Residue Swaps at the Interface of a Nanobody and Ferredoxin

The target was ferredoxin, and the binder was a nanobody of 124 residues; each chain is numbered sequentially as shown.

Target sequence: MAKVKSEDKEIEVKDGDFIKDACEEIGVIIACADGTCGVCKVEVEEGMENLNEINEAEKEMGCEGNERLGCQCKIKKGEIKINPVF

Starting nanobody sequence: EVQLVESGGGLVRAGGSLRLSCAASLRTSSSIDVIYGWFRQDPGKEREFVAAIEASSGRTSYPDSVKGRFTISKDNARNAVYLQMNNLKPEDTAVYYCAVILRDRRTKEYEIYWGQGTQVTVSS

This is the structural model for those sequences.
């Protein structure tokens, strides 16, 4: 089991699964139908190496540095710590 | 209940400009985050994100397809949000929807409210 963490929550996620449900529990807004929603943007403070690679939708949404879209990420293993941008 | 009223759509030539407006009938409080958004949809396609602004901070987000051409802004006193669209292109043709997202700061639960849509048509 992998973990998605914030300042005050830890949510277990199966290895390889999307993190969007965990992000939503943390307070990330999931408003997009096809995963191209700028309101689901997060900053990955720790554990970026445990996520799938940034994809074209995330690049088109202007994700830079440690930014990812919460609806696009899968956690391979281990732990990540995220912070909602909105 | 939240109601949203969009206006400002229409027909414009490529290279032109339009300004969309959206007024929200809502009450705010210090315990609620408010995020305004604009989305658009072509017939037969999924709704596409265009812009968002957080009411308290003014933080914005745009996809690359509109960045530098579109500007979202807000008027907190009127609970209103605007989208200034410059250098319009035929591919910007769509129905544009205003959205308001209300999130409880304690529980992190949120709801999204949608407007009825306003048509923007950009002719070449």
């Amino acid at each position: 089991m992998a973990k998605v963490k914030s300042e005050d929550k830890e949510i277990e996620v199966k290895d390889g699964d999307f993190i969007k449900d965990a992000c939503e529990e943390i307070g990330v807004i999931i408003a997009c139908a096809d995963g191209t929603c700028g309101v689901c943007k997060v900053e990955v403070e720790e554990g970026m190496e445990n996520l799938n690679e940034i994809n074209e939708a995330e690049k088109e949404m202007g994700c830079e540095g440690n930014e990812r879209l919460g609806c696009q990420c899968k956690i391979k293993k281990g732990e990540i710590k995220i912070n909602p941008v909105f | 209940e939240v109601q949203l009223v969009e206006s400002g759509g229409g027909l414009v030539r490529a290279g032109g400009s339009l300004r969309l407006s959206c007024a929200a009938s809502l009450r705010t409080s210090s315990s609620i985050d408010v995020i305004y958004g604009w989305f658009r949809q072509d017939p037969g396609k999924e709704r596409e994100f265009v812009a968002a602004i957080e009411a308290s901070s003014g933080r914005t987000s745009y996809p690359d397809s509109v960045k530098g051409r579109f500007t979202i802004s807000k008027d907190n006193a009127r609970n209103a949000v605007y989208l200034q669209m410059n250098n319009l292109k035929p591919e910007d043709t769509a129905v544009y929807y205003c959205a308001v997202i209300l999130r409880d700061r304690r529980t992190k639960e949120y709801e999204i409210y949608w407007g009825q849509g306003t048509q923007v048509t950009v002719s070449s």

Every structure and every binding outcome described here was computed, not measured, so whether any of these designs really binds is unknown.

The first variant carried two swaps, A52W in CDR2 and K108N in CDR3. The predicted effect of A52W with K108N on binding, judged against the starting design, was an improvement, and the pair became the current lead. Ala52 had only grazed the target's Val39 and Phe86, whereas Trp52 lay against both and its side chain hydrogen-bonded to the backbone of Cys37. At 108, Lys had rested on Ile26 and Gly27, and Asn made only slight contact there and with Glu24 and Glu25. Elsewhere, the binder's Arg59 gained a salt bridge with Glu43. The large aromatic Trp probably suited the nonpolar surface, but the two swaps were not separated.

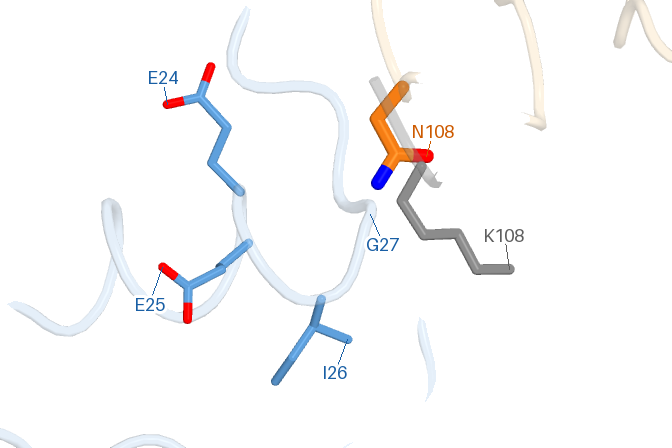
Close-up of K108N, with the old side chain in gray, the new one in orange and the target's Glu24, Glu25, Ile26 and Gly27 in blue. Here and below, any dashes link polar atoms that lie close in one sampled model; only those that persist from model to model count as bonds in the text.

The second variant combined R59F and T60S, neighbors in CDR2. The modelled interaction between the target and the R59F, T60S variant suffered, so neither swap was kept. Arg59 had paired with Glu43 and lain along Val85. Phe59 covered Val85 and Phe86 but could not form the salt bridge, a likely reason for the loss. Thr60 had touched Phe86 only lightly, and Ser60 had no steady contact.

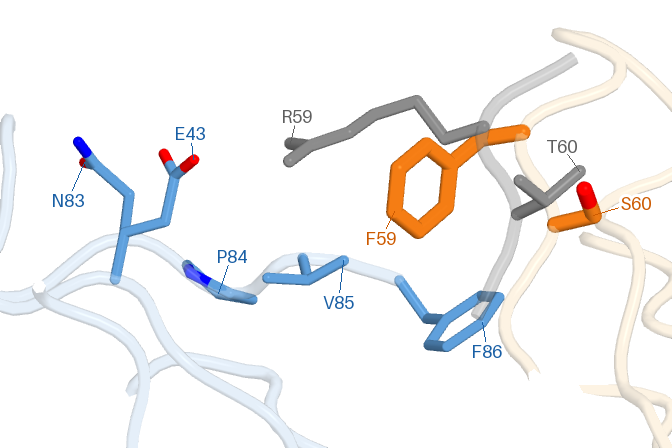
Close-up of R59F and T60S, with the target's Glu43, Asn83, Pro84, Val85 and Phe86.

The third variant brought together R103Q and Y110F, both in CDR3. Benchmarked against the current lead, the R103Q, Y110F variant was predicted to rank higher for binding, and it became the new lead. Gln103 kept Arg103's hydrogen bond to the backbone of Gly27 and its contact with Ile29, but lost the bond to the backbone of Phe86. Tyr110 had hydrogen-bonded to the backbone of Ile30. Phe110 gave that up and sat against Ile29, Ile30 and Ala31, a nonpolar group that plausibly suits a side chain without a hydroxyl. The pair's gain cannot be divided between the swaps.

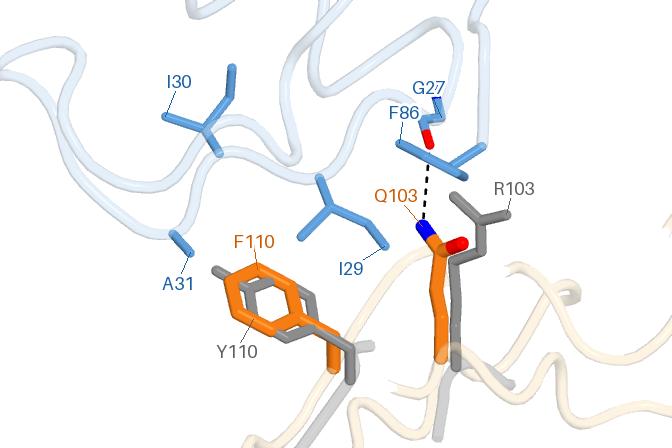
Close-up of Y110F and R103Q, with the target's Gly27, Ile29, Ile30, Ala31 and Phe86.

The fourth variant had one swap, T60P, in CDR2. The T60P variant was predicted to bind the target less avidly than the current lead, which therefore stayed in place. Thr60 had made only marginal contact with Phe86, and Pro60 made none that lasted. So small a change at the interface does not explain the result; proline's rigidity may have disturbed the loop.

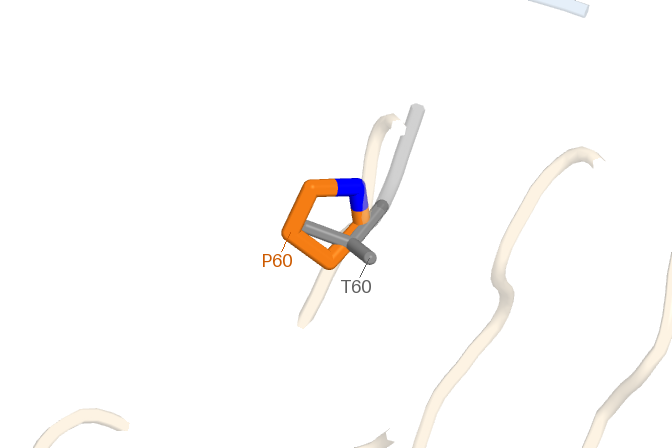
Close-up of T60P, where no target residue is close enough to be drawn.

The fifth variant changed Arg59 alone, by R59Y. The predicted effect of R59Y on binding, judged against the current lead, was a reduction, and Arg59 was retained. Tyr59 kept the contact with Val85, added one with Phe86 and hydrogen-bonded to Glu67. What it lost was the salt bridge with Glu43. As with Phe59, more aromatic contact did not make up for the missing positive charge, which suggests that the charge matters here.

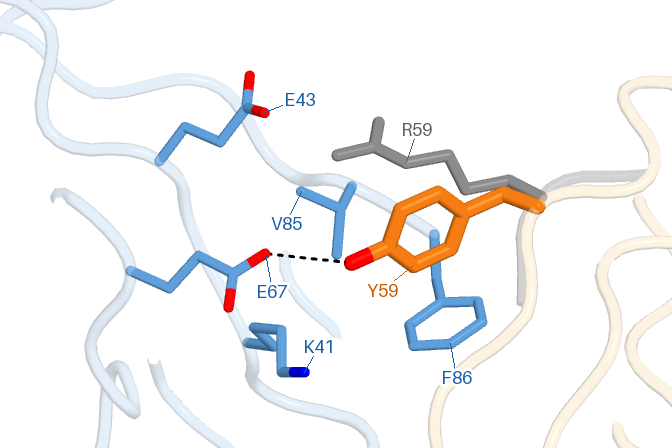
Close-up of R59Y, with the target's Lys41, Glu43, Glu67, Val85 and Phe86.

The sixth variant carried E54S, again in CDR2. The interaction between the target and the E54S variant was predicted to benefit, and Ser54 entered the current lead. Glu54 had rested on Phe86, while the shorter Ser54 only brushed it. The gain therefore came with less contact, not more. A likely reason is that a charged group gains little from lying against a nonpolar aromatic ring.

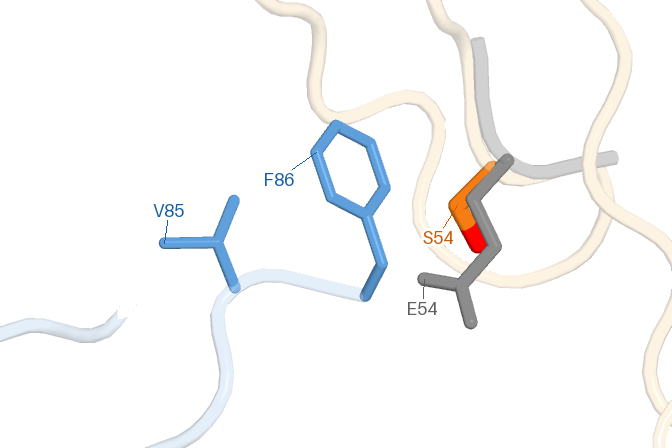
Close-up of E54S, with the target's Val85 and Phe86.

The seventh variant paired S54D with S61R, both in CDR2. Benchmarked against the current lead, the S54D, S61R variant was predicted to rank far lower for binding, and neither swap was kept. Ser54 had been lightly placed near Phe86, and Ser61 had hydrogen-bonded to Lys41 and touched Phe86. The variant's modelled pose was too uncertain for its new contacts to be read. Arg61 would bring a positive charge toward Lys41, a plausible source of trouble, though Asp54 may have contributed.

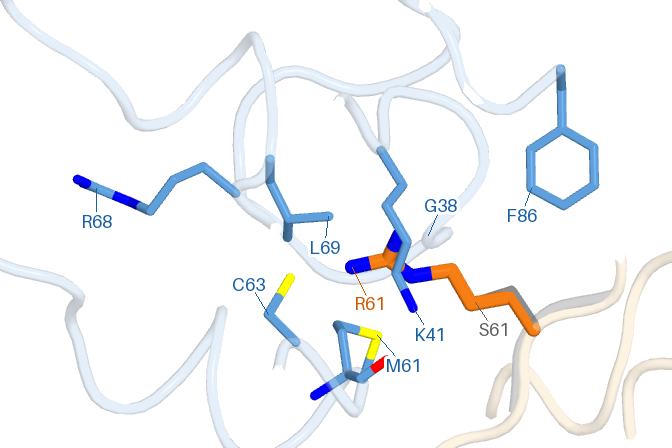
Close-up of S61R, the variant laid onto the earlier design's pose, with the target's Gly38, Lys41, Met61, Cys63, Arg68, Leu69 and Phe86.

The eighth variant joined R59V to S61N. The R59V, S61N variant was predicted to bind the target less avidly than the current lead, which was left unchanged. Val59 touched Phe86 but lost both the salt bridge with Glu43 and the contact with Val85. Asn61 kept the hydrogen bond to Lys41 and added others to the backbone of Gly38 and Met61. Those extra bonds did not rescue the pair, and the lost charge at 59 is the likelier cause, since other uncharged residues there had also fared worse.

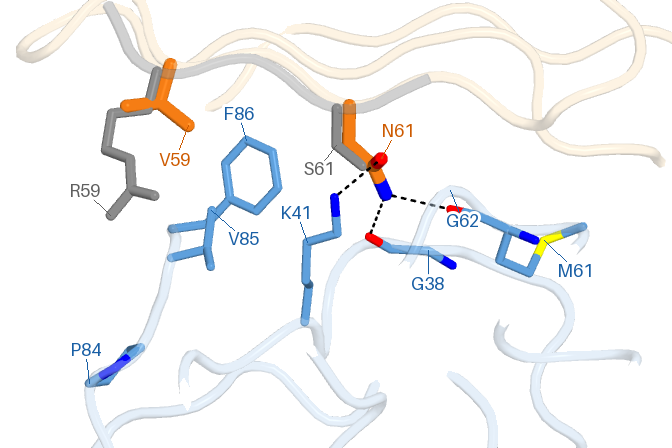
Close-up of S61N and R59V, with the target's Gly38, Lys41, Met61, Gly62, Pro84, Val85 and Phe86.

The ninth variant combined W52A in CDR2 with F110Q in CDR3. The predicted effect of W52A with F110Q on binding, judged against the current lead, was a large reduction, and both aromatic residues stayed. Ala52 kept contact with Phe86 but lost Val39 and the bond to the backbone of Cys37. Gln110 hydrogen-bonded to the backbone of Val28 and Ile30, yet no longer covered Ile30 and Ala31. The salt bridge from Arg59 to Glu43 also disappeared. Loss of nonpolar surface at both positions probably contributed, in unknown shares.

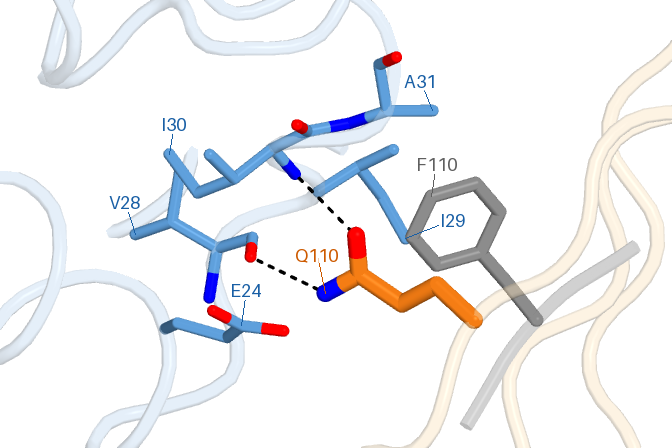
Close-up of F110Q, with the target's Glu24, Val28, Ile29, Ile30 and Ala31.

The tenth variant carried S61D and F110M. The modelled interaction between the target and the S61D, F110M variant suffered badly, so the lead was not altered. Asp61 formed a salt bridge with Lys41 and still touched Phe86, a sensible match of charges. Met110 remained against Ile29 and Ala31 but lost Ile30. Replacing an aromatic ring with a flexible chain may have been costly, although the two effects cannot be told apart.

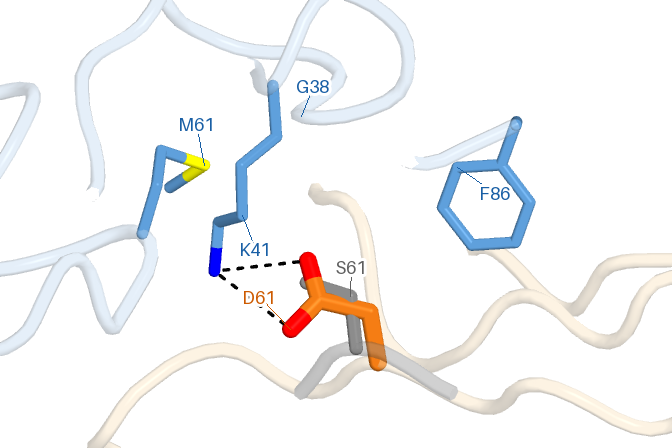
Close-up of S61D, with the target's Gly38, Lys41, Met61 and Phe86.

The eleventh variant paired W52A with S54E. Benchmarked against the current lead, the W52A, S54E variant was predicted to rank far lower for binding, and it was set aside. Ala52 again lost Val39 and the bond to the backbone of Cys37, while Glu54 settled back onto Phe86. The binder's Phe39 also lost its contact with Cys37. The smaller residue at 52 and the charge at 54 both offer plausible reasons, but the pair does not separate them.

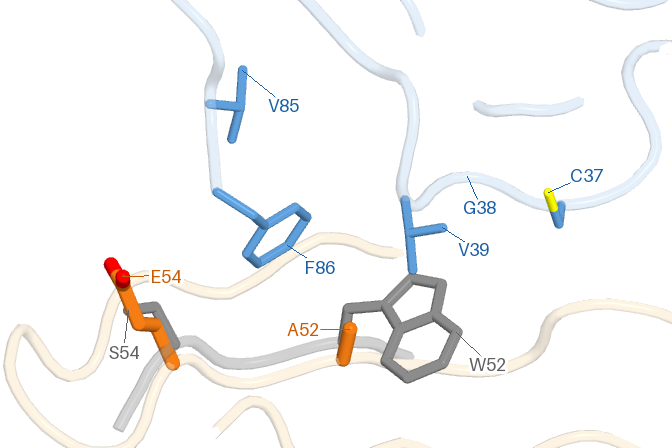
Close-up of W52A and S54E, with the target's Cys37, Gly38, Val39, Val85 and Phe86.

The twelfth variant held I53L and S61Y, both in CDR2. The I53L, S61Y variant was predicted to bind the target far less avidly than the current lead, which kept its Ile and Ser. Leu53 grazed Phe86 much as Ile53 had. Tyr61 spread over Gly38, Lys41, Met61 and Phe86 and hydrogen-bonded to the backbone of Met61, but lost the bond to Lys41. The binder's Phe49 lost contact with Gly38, perhaps a sign that the bulky Tyr61 was poorly accommodated.

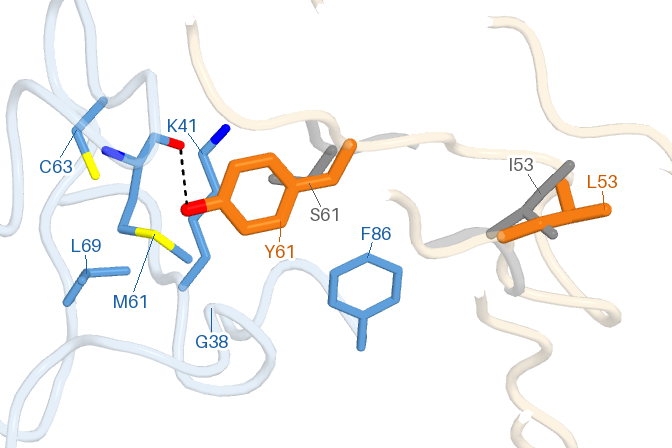
Close-up of S61Y and I53L, with the target's Gly38, Lys41, Met61, Cys63, Leu69 and Phe86.

The thirteenth variant tested S54V alone. The predicted effect of S54V on binding, judged against the current lead, was a large reduction, and Ser54 remained. Val54 lay more fully against Phe86 than Ser54 did, a contact that looks favorable by itself. Asn108, far off in CDR3, lost its hydrogen bond to the backbone of Glu24. These contacts do not account for so large a drop.

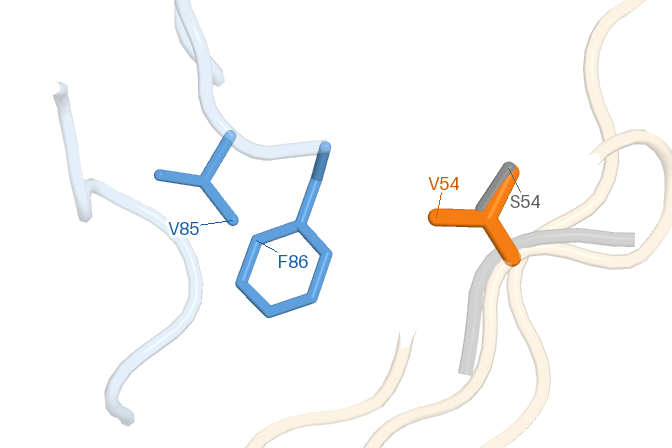
Close-up of S54V, with the target's Val85 and Phe86.

The fourteenth variant combined S61H with I101M, the latter in CDR3. The modelled interaction between the target and the S61H, I101M variant suffered badly, and neither swap was adopted. His61 kept the bond to Lys41, added one to the backbone of Met61 and reached Gly38. Met101 touched Ile29 and Val39, just as Ile101 had. Asn108 lost its contact with Gly27. The greater size of His61 may have been a burden, but the contacts alone do not show it.

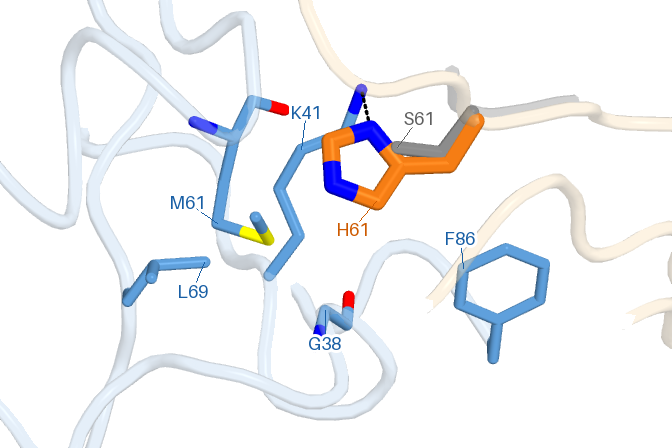
Close-up of S61H, with the target's Gly38, Lys41, Met61, Leu69 and Phe86.

The fifteenth variant joined I35G in CDR1 to F110W in CDR3. Benchmarked against the current lead, the I35G, F110W variant was predicted to rank far lower for binding, and both original residues stayed. Ile35 had rested on Phe86, and Gly35, with no side chain, made no steady contact. Trp110 left Ile29, Ile30 and Ala31 for Gly38, Lys41, Met61 and Phe86. The larger ring may not fit where Phe110 sat, though the loss of Ile35 could also matter.

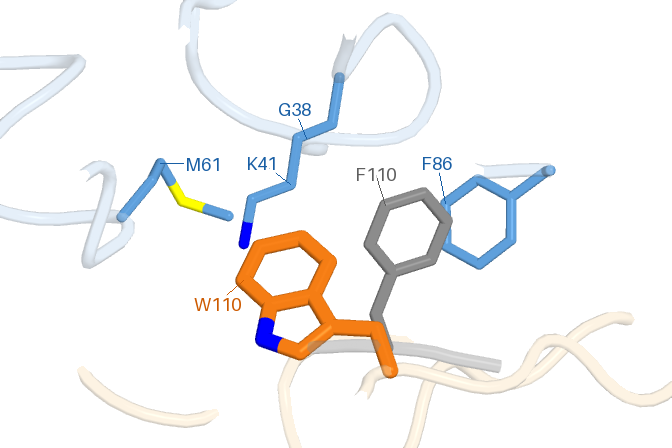
Close-up of F110W, the old binder laid onto the new pose, with the target's Gly38, Lys41, Met61 and Phe86.

The sixteenth variant carried only R105E, in CDR3. The R105E variant was predicted to bind the target far less avidly than the current lead, so Arg105 was kept. Arg105 had only skimmed Gly27 and Phe86, and Glu105 had no steady contact. Gln103 lost its bond to the backbone of Gly27 and its contact with Ile29, and Phe49 lost Gly38. A likely reason is charge: ferredoxin is rich in acidic residues, which would disfavor another negative group.

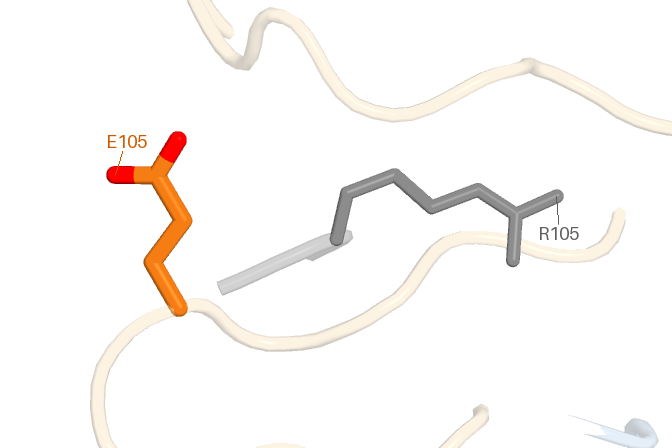
Close-up of R105E, the old binder laid onto the new pose, where no target residue is close enough to be drawn.

The seventeenth variant brought S61H together with F110W. The predicted effect of S61H with F110W on binding, judged against the current lead, was a large reduction, and neither swap was kept. His61 made the same contacts as before with Gly38, Lys41, Met61 and Phe86. Trp110 this time stayed near Ile29 and Ala31 but lost Ile30. Excess size at one or both positions is a reasonable inference, not a demonstrated cause.

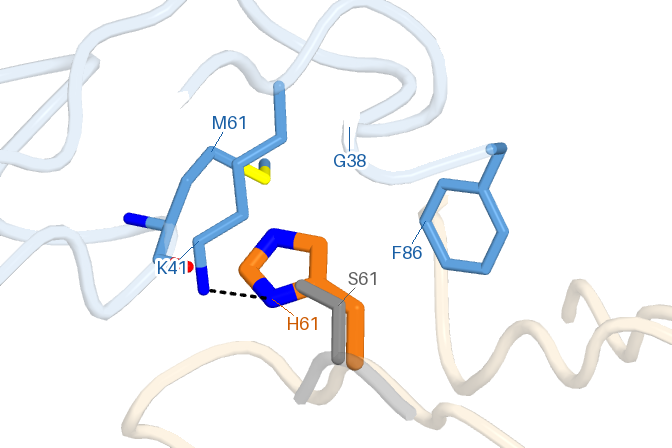
Close-up of S61H, with the target's Gly38, Lys41, Met61 and Phe86.

The best design overall was thus the lead set by E54S, which also carried A52W, K108N, R103Q and Y110F. It was predicted to bind far better than the starting nanobody, through an interface modelled with confidence.

Final nanobody sequence: EVQLVESGGGLVRAGGSLRLSCAASLRTSSSIDVIYGWFRQDPGKEREFVAWISASSGRTSYPDSVKGRFTISKDNARNAVYLQMNNLKPEDTAVYYCAVILQDRRTNEFEIYWGQGTQVTVSS

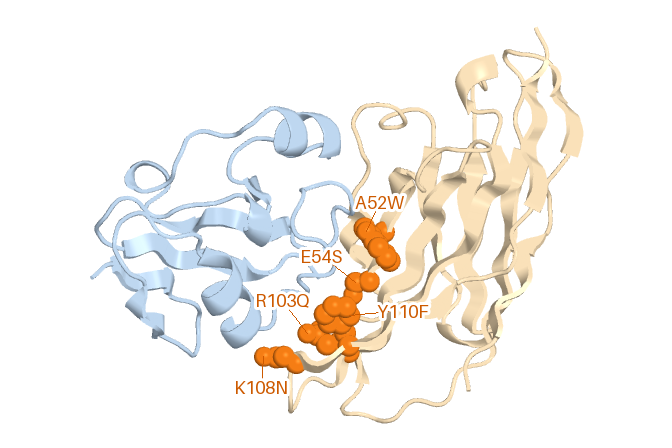
The whole final complex, with the target in pale blue, the binder in pale orange and the side chains that differ from the start as orange spheres.

For this face of ferredoxin, the predictions favor a binder that combines nonpolar contact with one well-placed positive charge. The clearest case is position 59, where Arg pairs with Glu43: Tyr alone fared worse, as did Phe and Val in company. Position 110 appears to want Phe against Ile29, Ile30 and Ala31, since variants with Gln, Met or Trp all fell far behind, though each carried a second swap. Position 52 appears to want Trp, which covers Val39 and Phe86 and bonds to the backbone of Cys37; Ala did badly there, but never alone.

Position 54, beside Phe86, favors a small polar Ser. Glu was worse in a direct comparison, and Val was far worse despite its added contact. Position 61 is best left as Ser, bonded to Lys41, although every replacement there came with another swap. Thr60 should not become Pro, and Arg105 should not become Glu. In CDR3, Gln103 and Asn108 serve the lead by bonding to the backbone of Gly27, and of Glu24 and Glu25, but their separate value was not tested. Above all, the predictions advise against judging a swap by added contacts alone, because several variants gained contacts and were still expected to bind less well.